Q: What surface of the target does this antibody Fv cover? The target is citrate lyase acyl carrier protein from Eubacteriales.

Target: MRMTGHAGFDKPQDCSVTVTLRDAGGVEIFLQSKQEKLFGGAIRSCAESCLEELGVENALVEIQDYGCLDFAIRARLKTAVRRARGAEHG

Starting design: VH: QVQLQESGPGLVKPSQTLSLTCSFSGFSLSSSVYILGWIRQPSGKGLEWLAYIDWEGETSYNPSLKSRLTISKDTSKNQVSLKITSVTAADTAVYFCARRIGIRLDYWGQGTLVTVSS VL: DIQMTQSTSSLSASVGDRVTITCRASQRINNGLAWYQQKPGKAVKLLIYYAKRLESGVPSRFSGSGSGTDYTLTISSLQQEDFATYFCQQKYGLPWTFGQGTKLEIK

Co-folded model of the target and the binder:
Amino acid sequence: MRMTGHAGFDKPQDCSVTVTLRDAGGVEIFLQSKQEKLFGGAIRSCAESCLEELGVENALVEIQDYGCLDFAIRARLKTAVRRARGAEHG
Amino acid sequence: QVQLQESGPGLVKPSQTLSLTCSFSGFSLSSSVYILGWIRQPSGKGLEWLAYIDWEGETSYNPSLKSRLTISKDTSKNQVSLKITSVTAADTAVYFCARRIGIRLDYWGQGTLVTVSS
Amino acid sequence: DIQMTQSTSSLSASVGDRVTITCRASQRINNGLAWYQQKPGKAVKLLIYYAKRLESGVPSRFSGSGSGTDYTLTISSLQQEDFATYFCQQKYGLPWTFGQGTKLEIK
């Protein structure tokens, strides 16, 4: 059974983040951002660092960025992970 | 098992308000992960996204239609509704309800035809 | 808005054929693209998301490829149940827009 959490929404200056925890496959990040060319590496690194801090070893992570700052992306990611864990940690 | 079913009036007169309801089962909008949306397809034409609503009631509308659209939900009844005001013949289409997780529209209803005609 | 163009509106093929369906975006969409299958009277089915990732439960004969502005759905060996209309959707920028569809007909 998949454990999935979501935070944020499709609005200007926000991002929509969805995390699906899984048993294997490592962390896979799908990033959609108009800032991809200039900041895509930094955004991916920020997300990877955040997931490492949270102890997430295997997850599908979807990030739709509509002009979100790095600290906001981290906040949405932390919330999405917490929600994914809360739905399946019974 | 996830299921979505659209219901609507079949026929609506021009200038009236079109009201659609999506009834779903197998999941709940009390979960933060699910988003419900409406997409339409005029006969012989492409699909057009209309609106999305999330578990908190946050909405996103197609900008070209936003002034005429209202999406709402009733979480306890497992229903999402769409209203389109001031309809014209251009609003004649098959209307689909779809579930979204992240960017995936993973389950769709079979659609309901609405005809706008005098 | 980002325009999605499927240059072929109708395509005829036989069971067993390898079929390709193309989709072009009016700007780069960073693999933010999905493919759907639509049959009359049936619910639309998601096949591919993020341009190349196969949705769970979709047969492995379906695959996606491409990058930038040009994307392709491939059916490696066409089956009887595969005749349908196929359309793409970009998810790079709002509003999320669809291609007009390619109807696949069996000869």

A: It covers a patch of strands, the loops beside them and parts of nearby helices, where aromatic F9, F30 and Y66 lie among polar residues such as D10, Q32, E62 and Q64. Binder residues are marked VH or VL and numbered sequentially along each chain; unmarked ones are the target's. All structures and binding changes here are computed predictions, not observations.

Q: VH S60, in CDR-H2, rests against F9. Does VH S60K improve affinity?

A: No, predicted affinity drops sharply. No reliable bound arrangement emerges, so the lysine's contacts are unknown. A long, charged side chain may not fit beside F9.

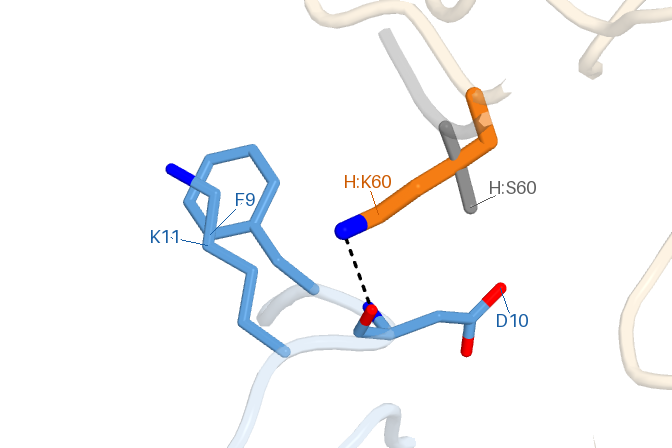
VH S60K near target F9, D10 and K11, with the old side chain gray, the new one orange and target residues blue. In every panel, a dashed line is a polar contact in that particular model; the text counts only contacts that most of the models share.

Q: VL N30, in CDR-L1, hydrogen-bonds with L31, Q32 and E36. VL R53, in CDR-L2, lies on F30 and forms a salt bridge with E28, close to the like-charged R22. What's VL N30S/R53Y likely to do to binding?

A: Likely nothing. The serine keeps only the E36 bond, while the tyrosine stays on F30 and hydrogen-bonds to E28. Relief from repulsion by R22 may offset what is lost.

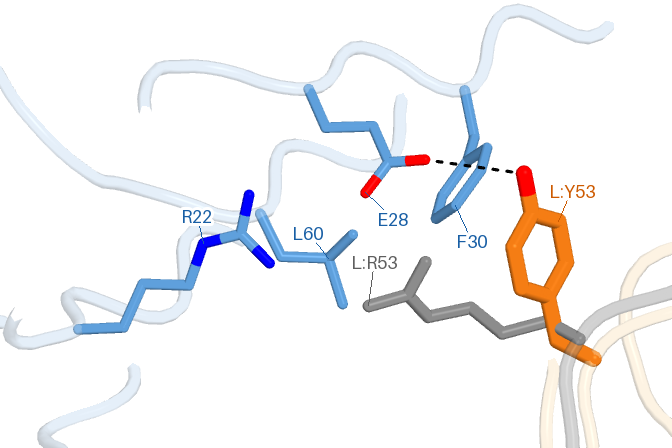
VL R53Y with target R22, E28, F30 and L60.

Q: VL K91, in CDR-L3, only grazes Q32. Up, down or flat: how does VL K91N affect binding?

A: Flat, by prediction. Asparagine grazes Q32 too, and VL N30 loses its backbone hydrogen bond to that residue. Neither side chain seems to contribute much in this setting.

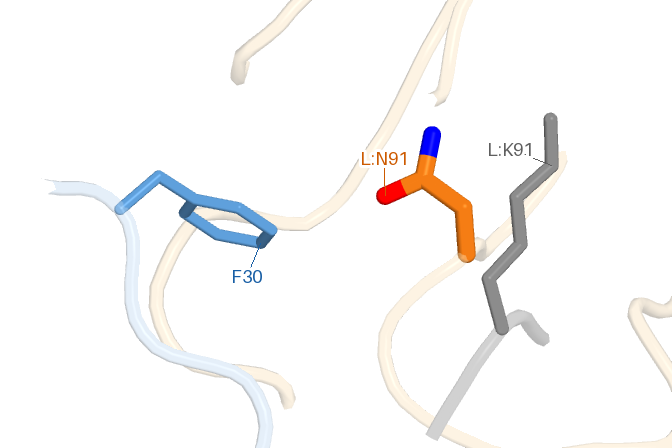
VL K91N with target F30.

Q: VL Y50, in CDR-L2, sits against F30, Q32 and E62 and hydrogen-bonds to Q64. Is binding enhanced by VL Y50N?

A: No, it is predicted to diminish. Asparagine reaches only F30, and VL R53 loses its own contact there. The broad tyrosine ring probably spans these strands as a short amide cannot.

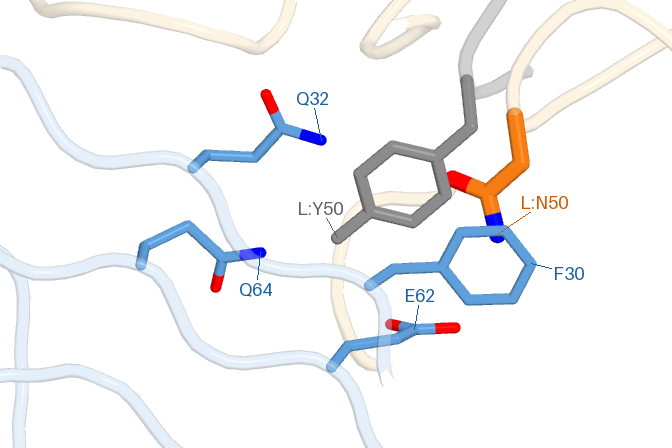
VL Y50N with target F30, Q32, E62 and Q64.

Q: Back at VH S60, beside F9, does VH S60R improve affinity?

A: No, computed affinity falls steeply, and the binder cannot be placed with confidence. Arginine resembles lysine here, suggesting crowding, repulsion from nearby K11, or both.

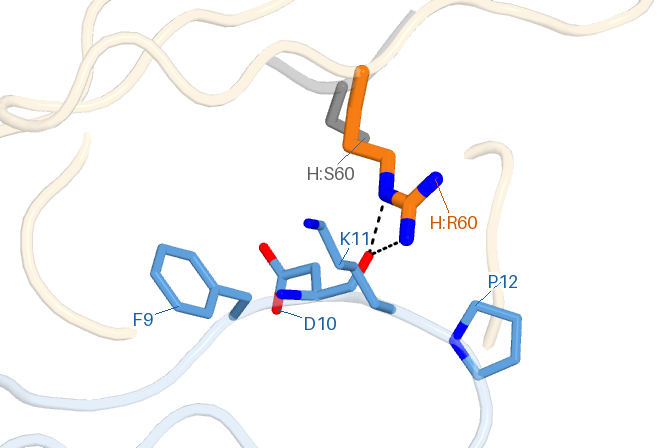
VH S60R with target F9, D10, K11 and P12.

Q: What's VH S60A likely to do at that same F9 contact?

A: Likely nothing to binding. Alanine still rests on F9, so the serine hydroxyl appears dispensable as long as the side chain stays small.

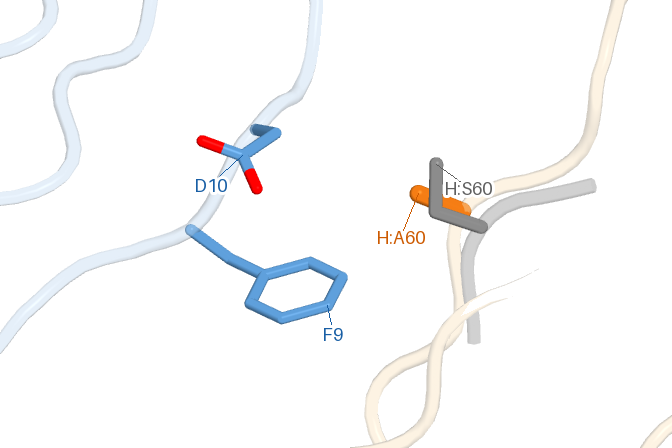
VH S60A with target F9 and D10.

Q: VL Y92, in CDR-L3, lies against S33 and K34 and hydrogen-bonds to the S33 backbone. VL N30 bonds with L31, Q32 and E36. Up, down or flat for VL N30K/Y92H?

A: Flat, in the prediction. Lysine keeps the backbone bond to Q32 and leans on E36. Histidine trades the tyrosine's contacts for a hydrogen bond to Q32, which VL Y50 no longer touches. The new contacts may roughly replace the old.

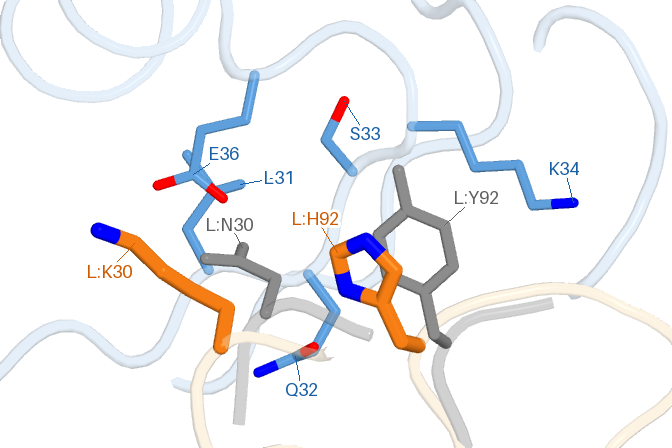
VL N30K/Y92H with target L31, Q32, S33, K34 and E36.

Q: Is binding enhanced by VL N30S alone, given the asparagine's bonds to L31, Q32 and E36?

A: No, predicted binding is essentially unaltered. Serine keeps the Q32 and E36 bonds, and the backbone of VL G32 adds one to Q32, perhaps making up for the lost L31 bond. The starting design remains the incumbent.

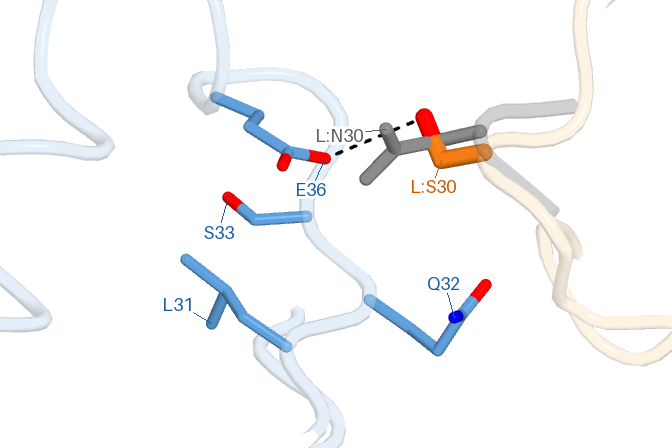
VL N30S with target L31, Q32, S33 and E36.

Q: VH I103, in CDR-H3, touches Q64 and bonds through its backbone to E62, while VL R53 engages E28 and F30. Does VH I103K/VL R53Y improve affinity?

A: No, modelled affinity drops a long way, leaving no trustworthy complex to inspect. VL R53Y is tolerated alongside VL N30S, which casts suspicion on the lysine, but this design does not isolate it.

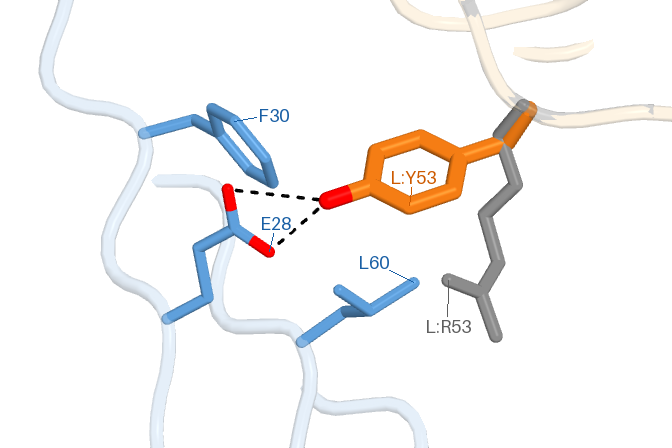
VL R53Y with target E28, F30 and L60, the old binder laid onto the new pose.

Q: VL Y92 contacts S33 and K34, and VL W96, also in CDR-L3, just brushes D10 and Y66. What's VL Y92F/W96F likely to do to binding?

A: Likely enhance it, and this design becomes the incumbent. VL F92 gives up the S33 hydrogen bond but lies along Q32, S33 and K34. VL F96 and VH S60 both settle against D10, and the VL K91 backbone bonds to Q64. Smaller rings may let the loop sit closer, though neither mutation can take the credit alone.

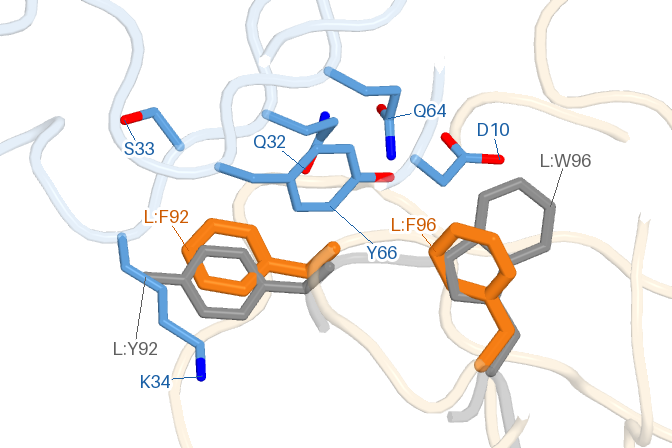
VL Y92F/W96F with target D10, Q32, S33, K34, Q64 and Y66.

Q: VH L105, in CDR-H3, makes no lasting contact with the target. Up, down or flat for VH L105F?

A: Down, as computed. Phenylalanine makes none either. Elsewhere VH Y52 loses contact with F9 and VH V33 gains one with G5. The contacts don't clearly explain the drop; the extra bulk may shift neighbouring loops.

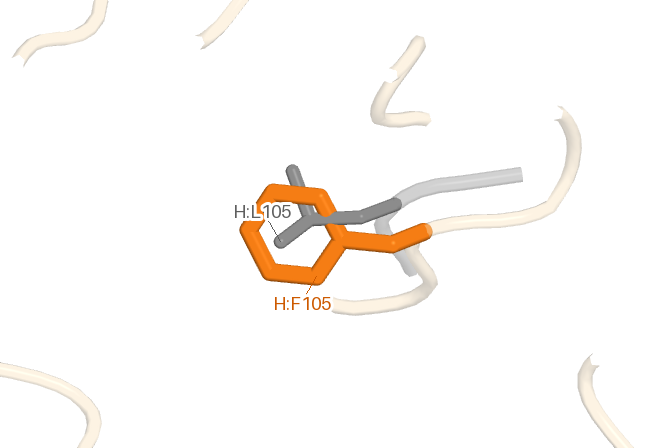
VH L105F, with no target residue close enough to draw.

Q: VH W55, in CDR-H2, rests on R83 in a helix. Is binding enhanced by VH W55D?

A: No, it is expected to stay much the same. Aspartate has no stable target contact, and VH S32 leaves R83 too. However, VH E56 forms a salt bridge with R83 and VH V33 meets H6, which may compensate.

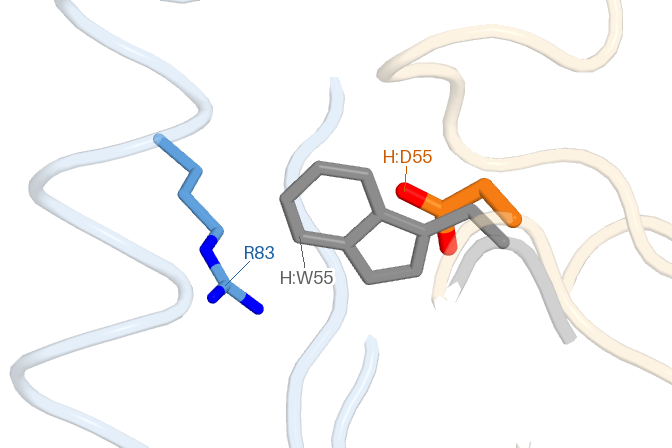
VH W55D with target R83.

Q: In the incumbent, VL Y50 lies against F30 and E62 and hydrogen-bonds to the latter. Does VL Y50G improve affinity?

A: No, predicted affinity drops. Glycine scarcely reaches F30, and VL N30 loses its E36 bond, although VH I103 now meets F30 and VH V33 meets G5. As with asparagine, the missing ring is the likely cause.

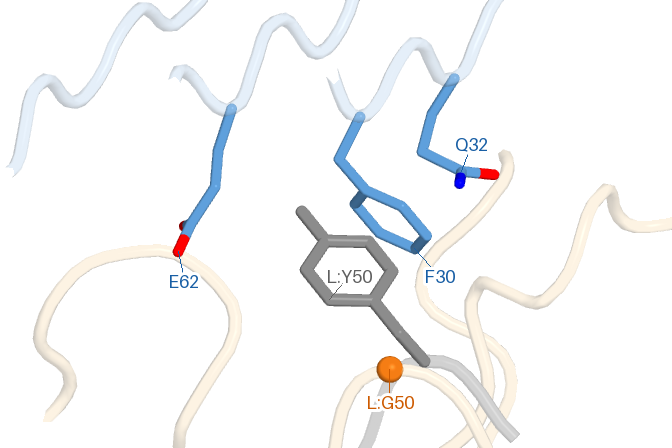
VL Y50G with target F30, Q32 and E62.

Q: VH S32, in CDR-H1, touches R83, and VL F92 covers Q32, S33 and K34. What's VH S32Q/VL F92P likely to do to binding?

A: Likely diminish it greatly. Glutamine only skims H6, R83 and H89, proline retains just Q32, and the VL K91 backbone bond to Q64 disappears. VH W55 gains contact with H6, and VH E56 pairs with R83. Proline may distort CDR-L3 as well as removing a ring, but either mutation could be responsible.

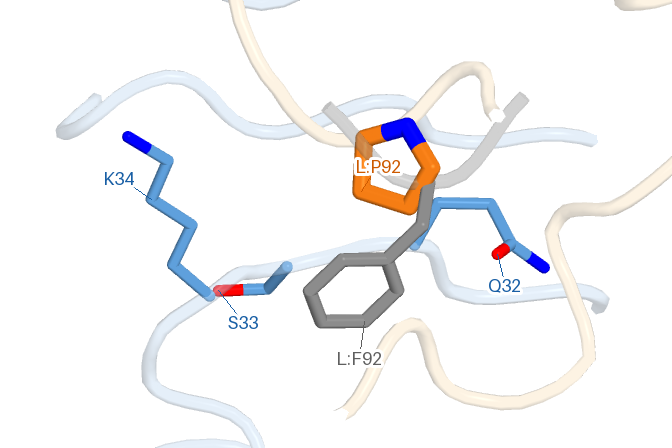
VL F92P with target Q32, S33 and K34.

Q: VL F92 spans Q32 to K34, whereas VL P95, in the same loop, has no persistent target contact. Up, down or flat for VL F92Y/P95S?

A: Flat is the prediction, so the incumbent stays. Tyrosine regains the S33 backbone bond and leaves Q32, while serine stays unengaged. Gains elsewhere, including a VH R104 salt bridge with E62, seem to balance lost bonds from VH S60 to D10 and VH I103 to E62.

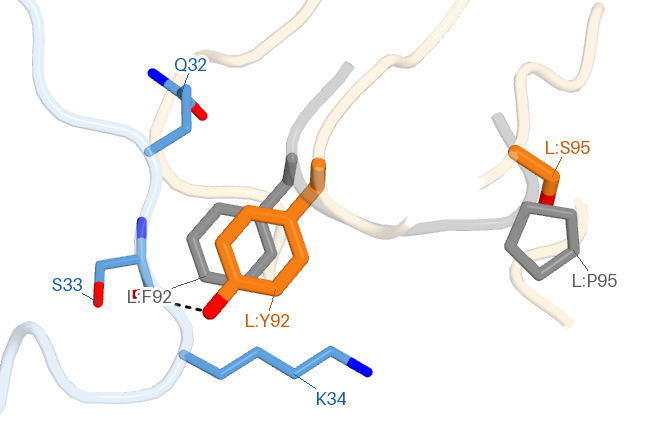
VL F92Y/P95S with target Q32, S33 and K34.

Q: VH G102, in CDR-H3, makes only glancing contact with T18 and E62. Is binding enhanced by VH G102S?

A: Yes, predicted binding is enhanced, and the mutation joins the incumbent. Serine nestles against E62 and hydrogen-bonds to both E62 and Q64. Among other shifts, VH S32 moves from R83 to H6 and VH Y52 leaves F9. A small hydroxyl probably suits these polar strand residues, to which glycine offers no side chain.

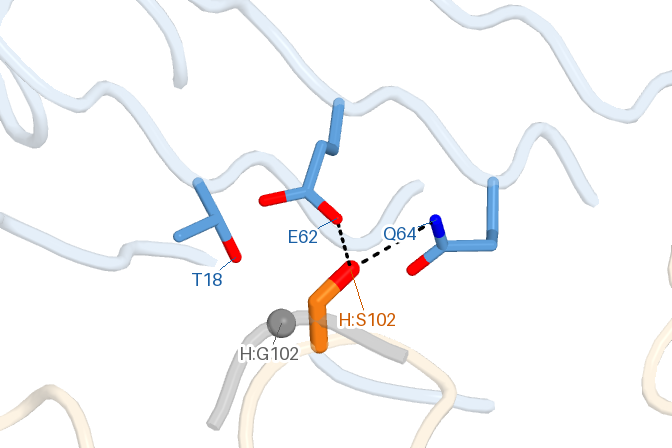
VH G102S with target T18, E62 and Q64.

Q: VL P95 still has no lasting contact with the target. Does VL P95T improve affinity?

A: Yes, computed affinity improves, making this the incumbent. Threonine has no stable target contact itself, but VL K91 hydrogen-bonds to Y66, VL L94 meets K11 and VH Y52 bonds to D10. Meanwhile VH I35, VH D54 and VH S60 all leave F9. The effect looks indirect, perhaps through loop shape. Removing proline may not be enough, since serine here, paired with VL F92Y, gives no predicted gain.

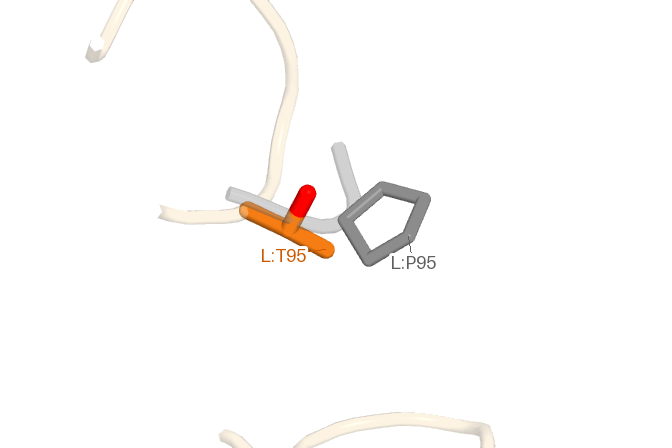
VL P95T, with no target residue near enough to show.

Q: Which design comes out best overall?

A: The one carrying VH G102S and VL Y92F/P95T/W96F. It is predicted to bind far better than the start, with a confidently modelled interface.

Final design: VH: QVQLQESGPGLVKPSQTLSLTCSFSGFSLSSSVYILGWIRQPSGKGLEWLAYIDWEGETSYNPSLKSRLTISKDTSKNQVSLKITSVTAADTAVYFCARRISIRLDYWGQGTLVTVSS VL: DIQMTQSTSSLSASVGDRVTITCRASQRINNGLAWYQQKPGKAVKLLIYYAKRLESGVPSRFSGSGSGTDYTLTISSLQQEDFATYFCQQKFGLTFTFGQGTKLEIK

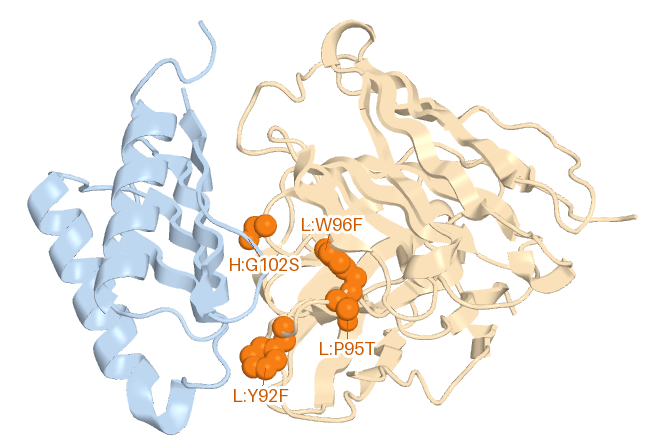
The whole final complex, with the target pale blue, the binder pale orange and side chains that differ from the start as orange spheres.

Q: What does this target want from a binder?

A: On the strands, the predictions favor a broad aromatic ring, VL Y50, across F30, Q32 and E62, and a small hydroxyl, VH S102, bonding to E62 and Q64 beside hydrophobic VH I103. In CDR-L3 they favor VL F92 along Q32 to K34, together with VL F96 and VL T95. Complementary charges complete the modelled interface: VH R100 and VL K91 with D10, VH E58 with K11, VH R104 with E62, and VL R53 with E28. VL N30 and VH W55 appear more forgiving.

The predictions disfavor long, positive side chains in place of VH S60, small replacements for VL Y50, and phenylalanine in place of VH L105. They also argue strongly against the pairs VH I103K/VL R53Y and VH S32Q/VL F92P.